Our target is the bacterial UPF0102 protein SAMN02910280_0765. Its sequence is: MTKTEIGKLGEESVCTYLTERGYNIVARNYRIKGGEIDIIAENGDYIAFVEVKSRKPDSMLSGFEAVNKRKRGLIIKTAADYCCKHPNMLQPRFDVAQVIISDSKVLSIDYITNAYDTTGYNFIF

We start from a minibinder of 64 residues: MEIEKYEYEDLKVEKYGDSANVALKNGRILVFGIKAKETLLKNPEKYKKYLSEEDIEKVKKIFQ

Computed backbone of the complex, before any changes:
């Protein structure tokens, strides 16, 4: 599979994971100038801004890959744009999904709620 | 979407219907979706660490 096909499969698998758990997918690949969010999903209490990381299983001891500080800032800025243009009553949450993919199959999803917050950034929700 | 802009000496507000971004002089941005707007109206004390009492009243008036 190409990198693009792996990324698409990973993203689709996380959308299914979330809908099976009562989330509604309200946007995919939401973009502004300088920022992008892979999945935006909501349930009764939260609007989740989800970063999807698709990986092959051949990583040795590689564990969770954090979203770096710069990318967190871009995601937070993009989430602020979304919330202003799509008013809601929900608490913002910044999540990460790690997807392990082999031979066109999803082997696992490790979904981390509240993977980071807005501490140290210029946006206050 | 209709965007309304309000400029005060110490605040810049961009209003998007029922929501707004409030830019402070110190570079911080308060994001007012529906829940944050309700908090401002019901419990403005949360915002006294970011806004003067005068500025709180300015922002509340924009939503009323």
């Amino acid at each position: 599979m190409t990198k693009t096909e792996i990324g698409k499969l990973g993203e689709e698998s996380v959308c299914t994971y979330l809908t099976e758990r009562g989330y509604n997918i309200v946007a995919r690949n939401y973009r502004i100038k300088g920022g992008e969010i892979d999945i935006i999903a909501e349930n009764g209490d939260y609007i989740a801004f989800v970063e999807v990381k698709s990986r092959k299983p051949d990583s040795m001891l590689s564990g969770f890959e954090a979203v770096n500080k710069r990318k967190r800032g871009l995601i937070i800025k993009t989430a602020a744009d979304y919330c202003c243009k799509h008013p809601n009553m929900l608490q913002p949450r910044f999540d990460v999904a790690q997807v392990i993919i082999s031979d066109s199959k999803v082997l696992s999803i490790d979904y981390i709620t509240n993977a980071y917050d807005t501490t140290g950034y210029n946006f206050i929700f | 979407m209709e965007i309304e802009k309000y400029e005060y000496e110490d605040l810049k507000v961009e209003k998007y219907g029922d929501s707004a971004n409030v830019a402070l002089k110190n570079g911080r941005i308060l994001v007012f979706g529906i829940k944050a707007k309700e908090t401002l109206l019901k419990n403005p004390e949360k915002y006294k660490k970011y806004l003067s009492e005068e500025d709180i009243e300015k922002v509340k008036k924009i939503f009323q």

The site spans two stretches of the target. One runs from Ala80, Cys83, Cys84 and Lys85 in a helix, through loop residues Pro87, Asn88 and Met89, to Gln91 in a strand. The other is the C-terminal tail: Asn122, Phe123, Ile124 and Phe125.

All the structures here are computer models, and the effects on binding are predicted from them, not measured. The starting binder cannot be placed on the target with confidence.

We begin with L30W, in the binder's fourth strand, which is predicted to weaken binding. Neither version has a reliable pose, so contacts cannot tell us why. Leu30 stays.

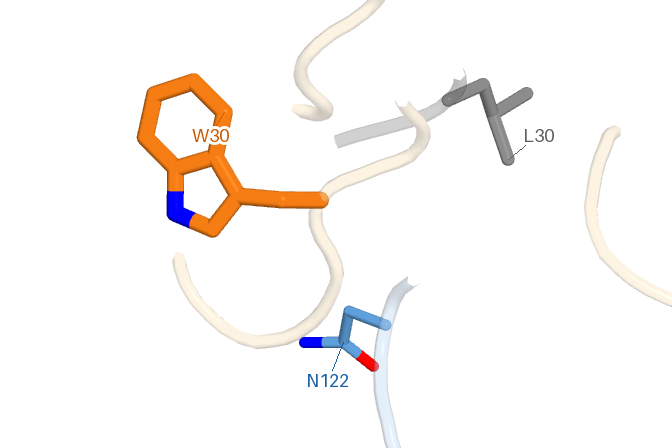
L30W near target Asn122, with the old binder laid onto the new pose, the old side chain gray, the new one orange and the target blue. Throughout, dashed lines are the polar contacts of just the one model drawn; a bond that most other predictions lack is treated as absent in the text.

As far as predicted binding goes, S19G is beneficial. The binder now takes a definite position, with Gly19, in its third strand, just grazing target Cys84 and Pro87. Removing the side chain may let the strand approach the target. We carry this substitution forward.

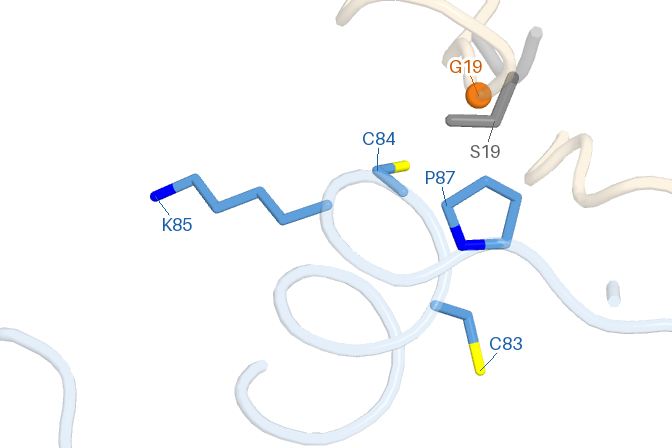
S19G with target Cys83, Cys84, Lys85 and Pro87.

When V31L is introduced into the best design so far, modelled binding declines sharply. Val31, in the binder's fourth strand, nestles against target Ala80, Phe123, Ile124 and Phe125, and shares a backbone hydrogen bond with Ile124. With leucine, the pose becomes uncertain. Both residues are hydrophobic, so valine's shorter, beta-branched shape probably matters.

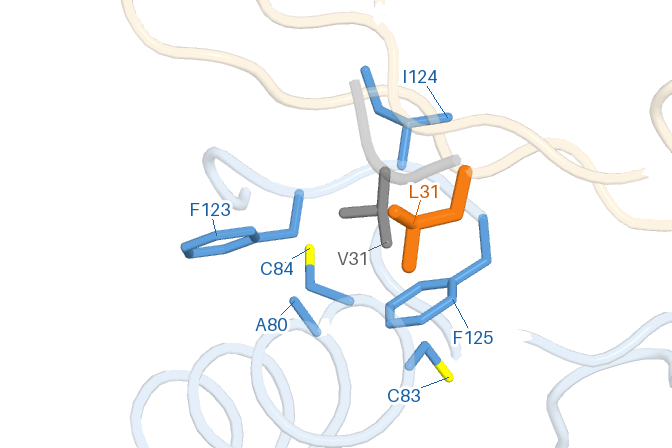
V31L among target Ala80, Phe123, Ile124 and Phe125.

On the next prediction, K35F would make binding weaker. Lys35, in the binder's first helix, rests on target Met89 and makes a backbone hydrogen bond with Asn88. The mutant has no dependable placement, perhaps because a rigid ring cannot lie where the flexible lysine does.

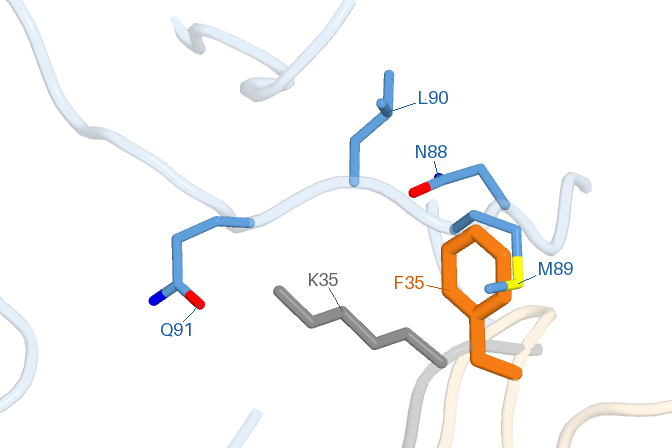
K35F laid onto the earlier pose, with target Asn88, Met89, Leu90 and Gln91.

For computed binding, D18K is roughly neutral. Aspartate and lysine in this binder loop both only brush target Pro87, which may be why reversing the charge matters so little. We keep Asp18.

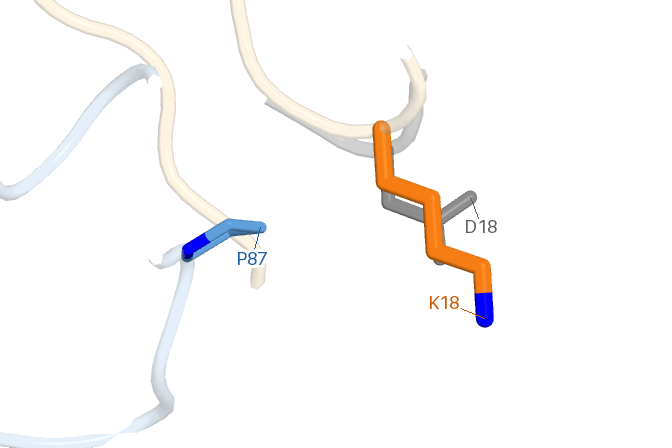
D18K beside target Pro87.

With R28D, predicted binding declines. Arg28, in the binder's fourth strand, leans on target Ile124, whereas the mutant cannot be positioned reliably. Aspartate lacks arginine's long hydrocarbon stem and is a poor strand former, and either could contribute.

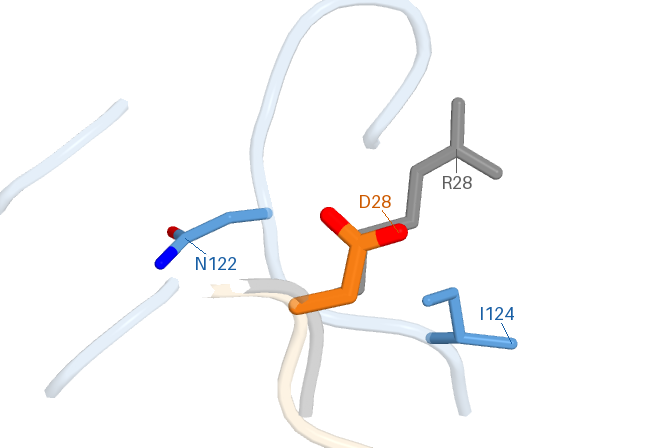
R28D with target Asn122 and Ile124.

L30F is expected to make binding much weaker. In the best design so far, binder Leu30 lies against target Ile124, and with phenylalanine that clear pose is gone. Taken with the tryptophan mutant, this suggests that aromatic bulk fits poorly here.

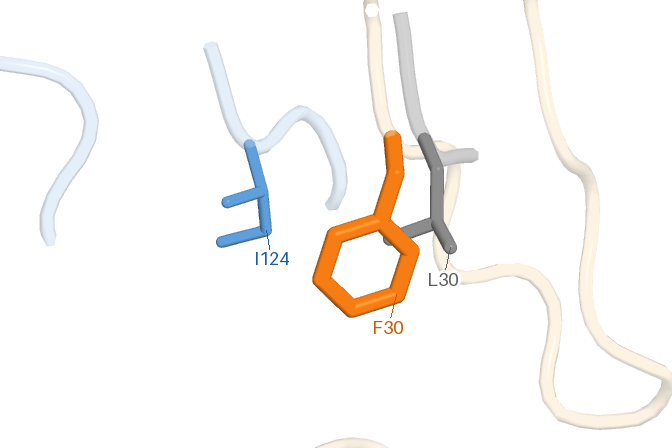
L30F beside target Ile124.

G19A is detrimental to predicted binding. The binder's glycine sits lightly against target Cys84 and Pro87, and adding just a methyl group leaves the placement unresolved, as it is with serine. Space may be tight, or the backbone may need glycine's freedom.

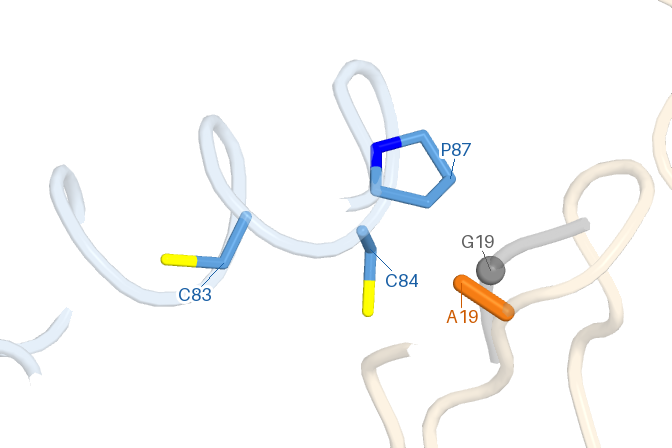
G19A with target Cys83, Cys84 and Pro87.

When we introduce G27R, computed binding falls steeply. Gly27, in the binder's fourth strand, only skims target Asn122, yet the mutant has no convincing pose. So slight a contact hardly explains the loss, and glycine may instead be supporting the binder's local shape.

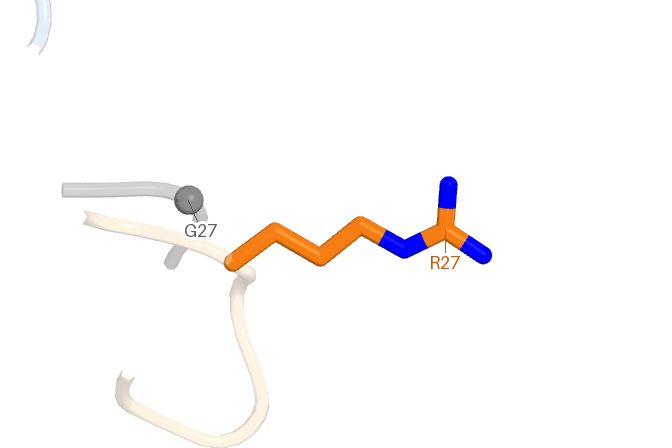
G27R laid onto the earlier pose, with no target residue close enough to draw.

According to the prediction, D18Y would leave binding about the same. Where the binder's aspartate grazes target Pro87, tyrosine lies along Lys85, His86 and Pro87, and binder residues 18 and 19 gain backbone hydrogen bonds with target Cys84. But binder Asn21 comes off that cysteine, and binder Ile34 loses its packing and backbone bond with target Asn88. The gains and losses seem to cancel, and Asp18 stays.

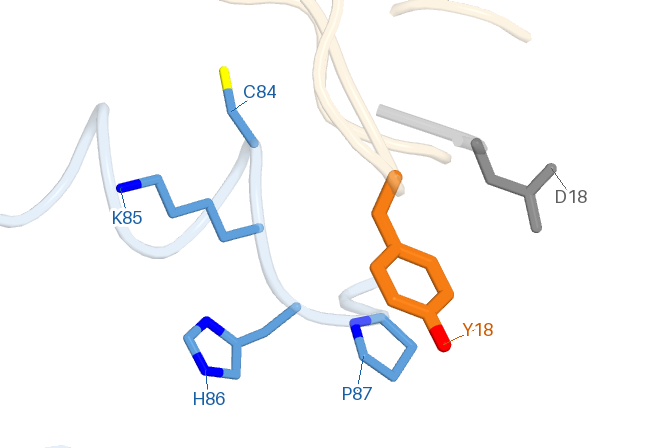
D18Y with target Cys84, Lys85, His86 and Pro87.

As far as modelled binding goes, K35V is detrimental. The arrangement that sets binder Lys35 against target Asn88 and Met89 gives way to an uncertain one. Valine is short and less suited to helices, and together with phenylalanine it suggests that hydrophobicity cannot replace a long, flexible chain here.

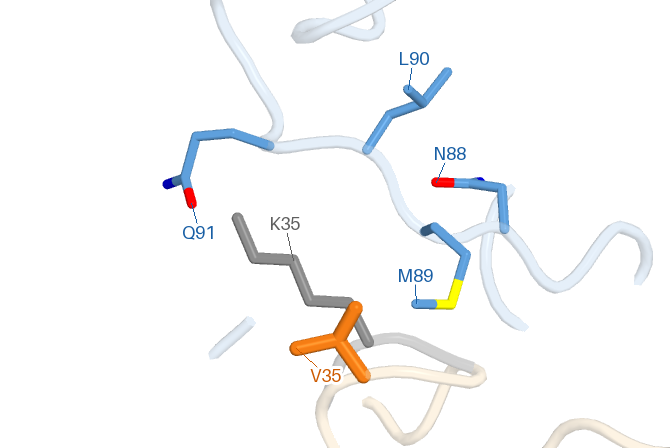
K35V with target Asn88, Met89, Leu90 and Gln91.

When R28L enters the best design so far, predicted binding improves greatly. The binder's arginine contacts target Ile124, while leucine settles against Asn122. An uncharged, aliphatic side chain plausibly suits this largely hydrophobic tail better than arginine or aspartate does. We now carry both S19G and R28L.

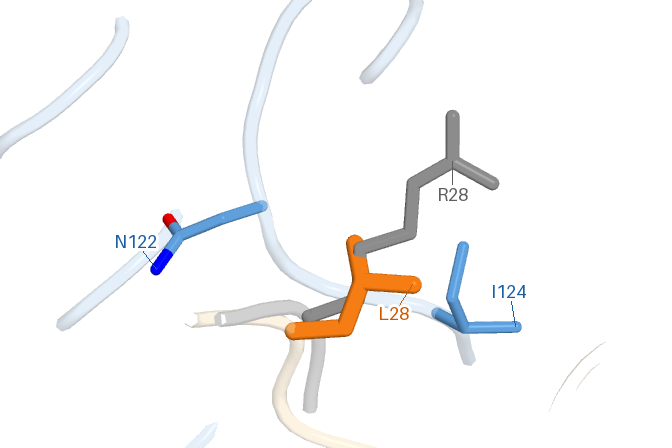
R28L with target Asn122 and Ile124.

I34Q is predicted to make binding weaker. At this position in the binder's first helix, both residues touch target Pro87, Asn88 and Met89 and form a backbone hydrogen bond with Asn88. The contacts do not distinguish them, though a polar amide is probably a poorer neighbour for proline and methionine.

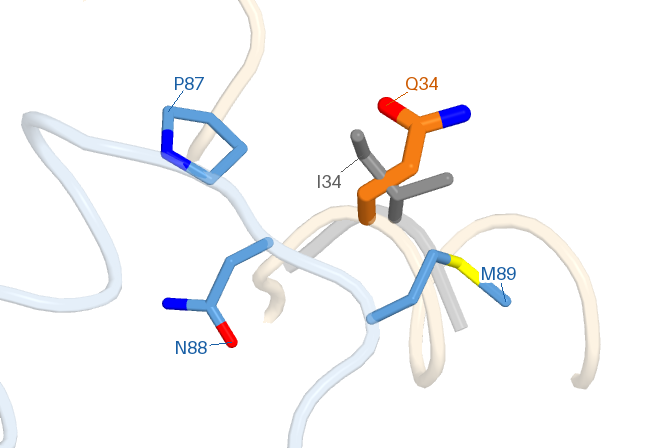
I34Q with target Pro87, Asn88 and Met89.

For computed binding, G33N is detrimental. Gly33, in a binder loop, makes glancing contact with target Cys83, Pro87 and Asn88. Asparagine presses against target Asn88, hydrogen bonding to it and to the Leu90 backbone, while binder Asp18 gains packing against target Pro87. These added contacts do not explain the decline. Stripping water from the amide may cost more than the bonds repay.

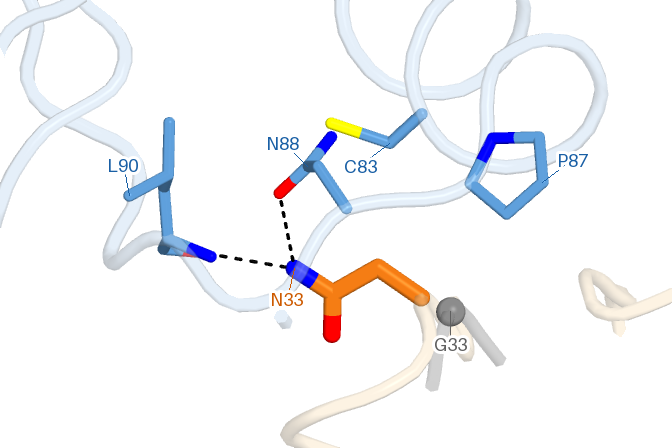
G33N with target Cys83, Pro87, Asn88 and Leu90.

With Y16Q, modelled binding drops sharply. Tyr16, in the binder's second strand, covers target Cys84 and Lys85. Glutamine reaches only Lys85, and binder Met1 loses its own contact with that lysine. The broad aromatic ring apparently supplies a packing surface that glutamine cannot.

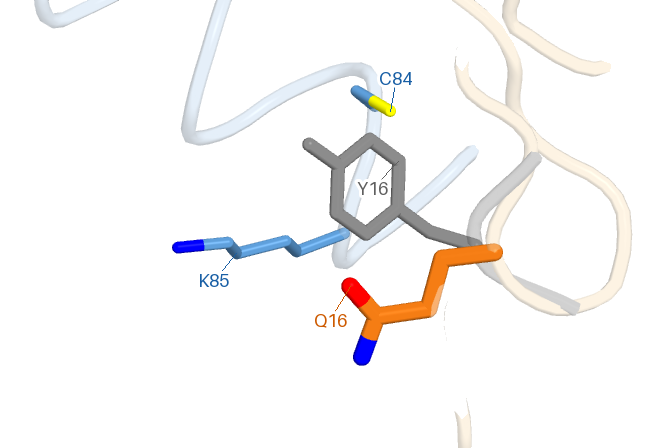
Y16Q with target Cys84 and Lys85.

On this next prediction, G19M would make binding far weaker. Methionine meets target Cys84 more fully than glycine does, but the backbone hydrogen bond between binder Ile34 and target Asn88 disappears. The side chain may wedge the surfaces apart, which would also fit the serine and alanine results.

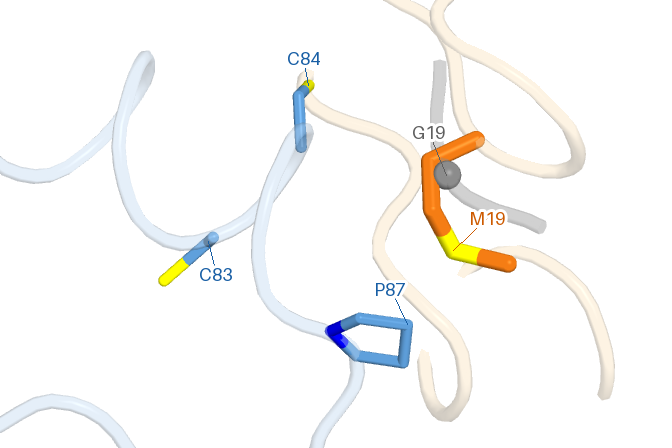
G19M with target Cys83, Cys84 and Pro87.

Y50D is highly detrimental to predicted binding. From the binder's second helix, both tyrosine and aspartate reach target Ile124. Elsewhere, binder Asn21 gains a hydrogen bond to the target's Ala80 backbone, binder Leu28 picks up target Ile124, and binder Glu38 leaves target Met89. Those shifts offer no clear explanation, but placing a charge beside the hydrophobic isoleucine could be costly.

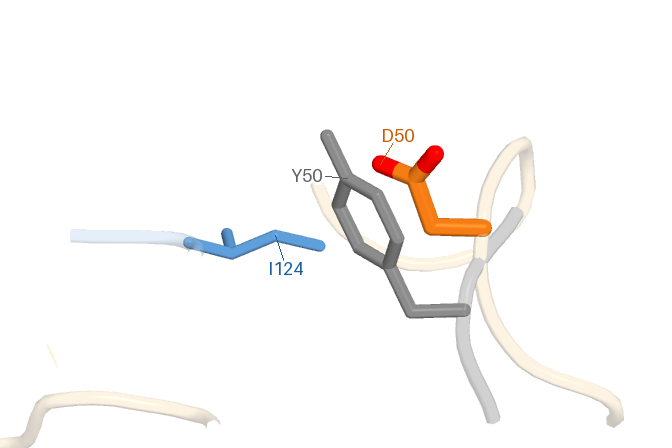
Y50D beside target Ile124, with the old binder laid onto the new pose.

When I34L is introduced, predicted binding improves, and we keep the substitution. Leucine retains isoleucine's contacts with target Pro87, Asn88 and Met89, including the backbone bond, although binder Glu38 no longer rests on target Met89. The contacts alone do not account for the gain. Leucine stays hydrophobic, unlike glutamine, and may suit the helix better than isoleucine.

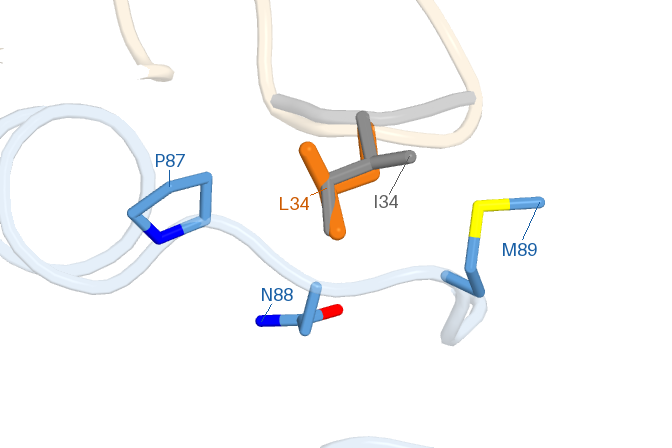
I34L with target Pro87, Asn88 and Met89.

The best design overall therefore combines S19G, R28L and I34L. It has a confidently modelled interface and is predicted to bind far better than the starting design. Its sequence is: MEIEKYEYEDLKVEKYGDGANVALKNGLILVFGLKAKETLLKNPEKYKKYLSEEDIEKVKKIFQ

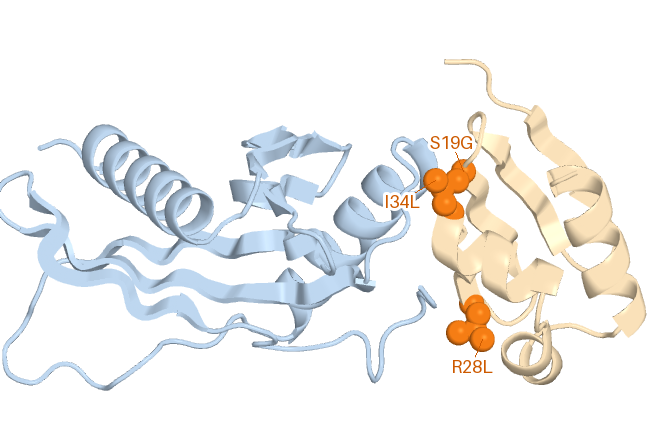
The final complex, with the target pale blue, the binder pale orange and the side chains that differ from the start as orange spheres.

So what does this target want from a binder? Along its tail, the predictions favor a partner strand, with binder Ile29 and Val31 making backbone hydrogen bonds to the stretch from target Asn122 to Ile124. Around that pairing they favor aliphatic side chains of particular shapes, leucine at binder positions 28 and 30 and valine at 31, with binder Tyr50 resting on target Ile124.

At the target's helix and loop, they favor the ring of binder Tyr16 against Cys84 and Lys85. Binder Leu34 and the flexible Lys35 then pack against target Met89 while their backbones bond to target Asn88. Glycine is preferred at binder positions 19, 27 and 33 over every alternative tried, whereas position 18 is tolerant.

The predictions argue against aromatic rings at binder position 30, a longer side chain at 31, phenylalanine or valine at 35, glutamine at 16 or 34, and aspartate at 28 or 50. Extra contacts alone earn no reliable reward, and the favored side chains are those that fit while leaving the backbone hydrogen bonds in place.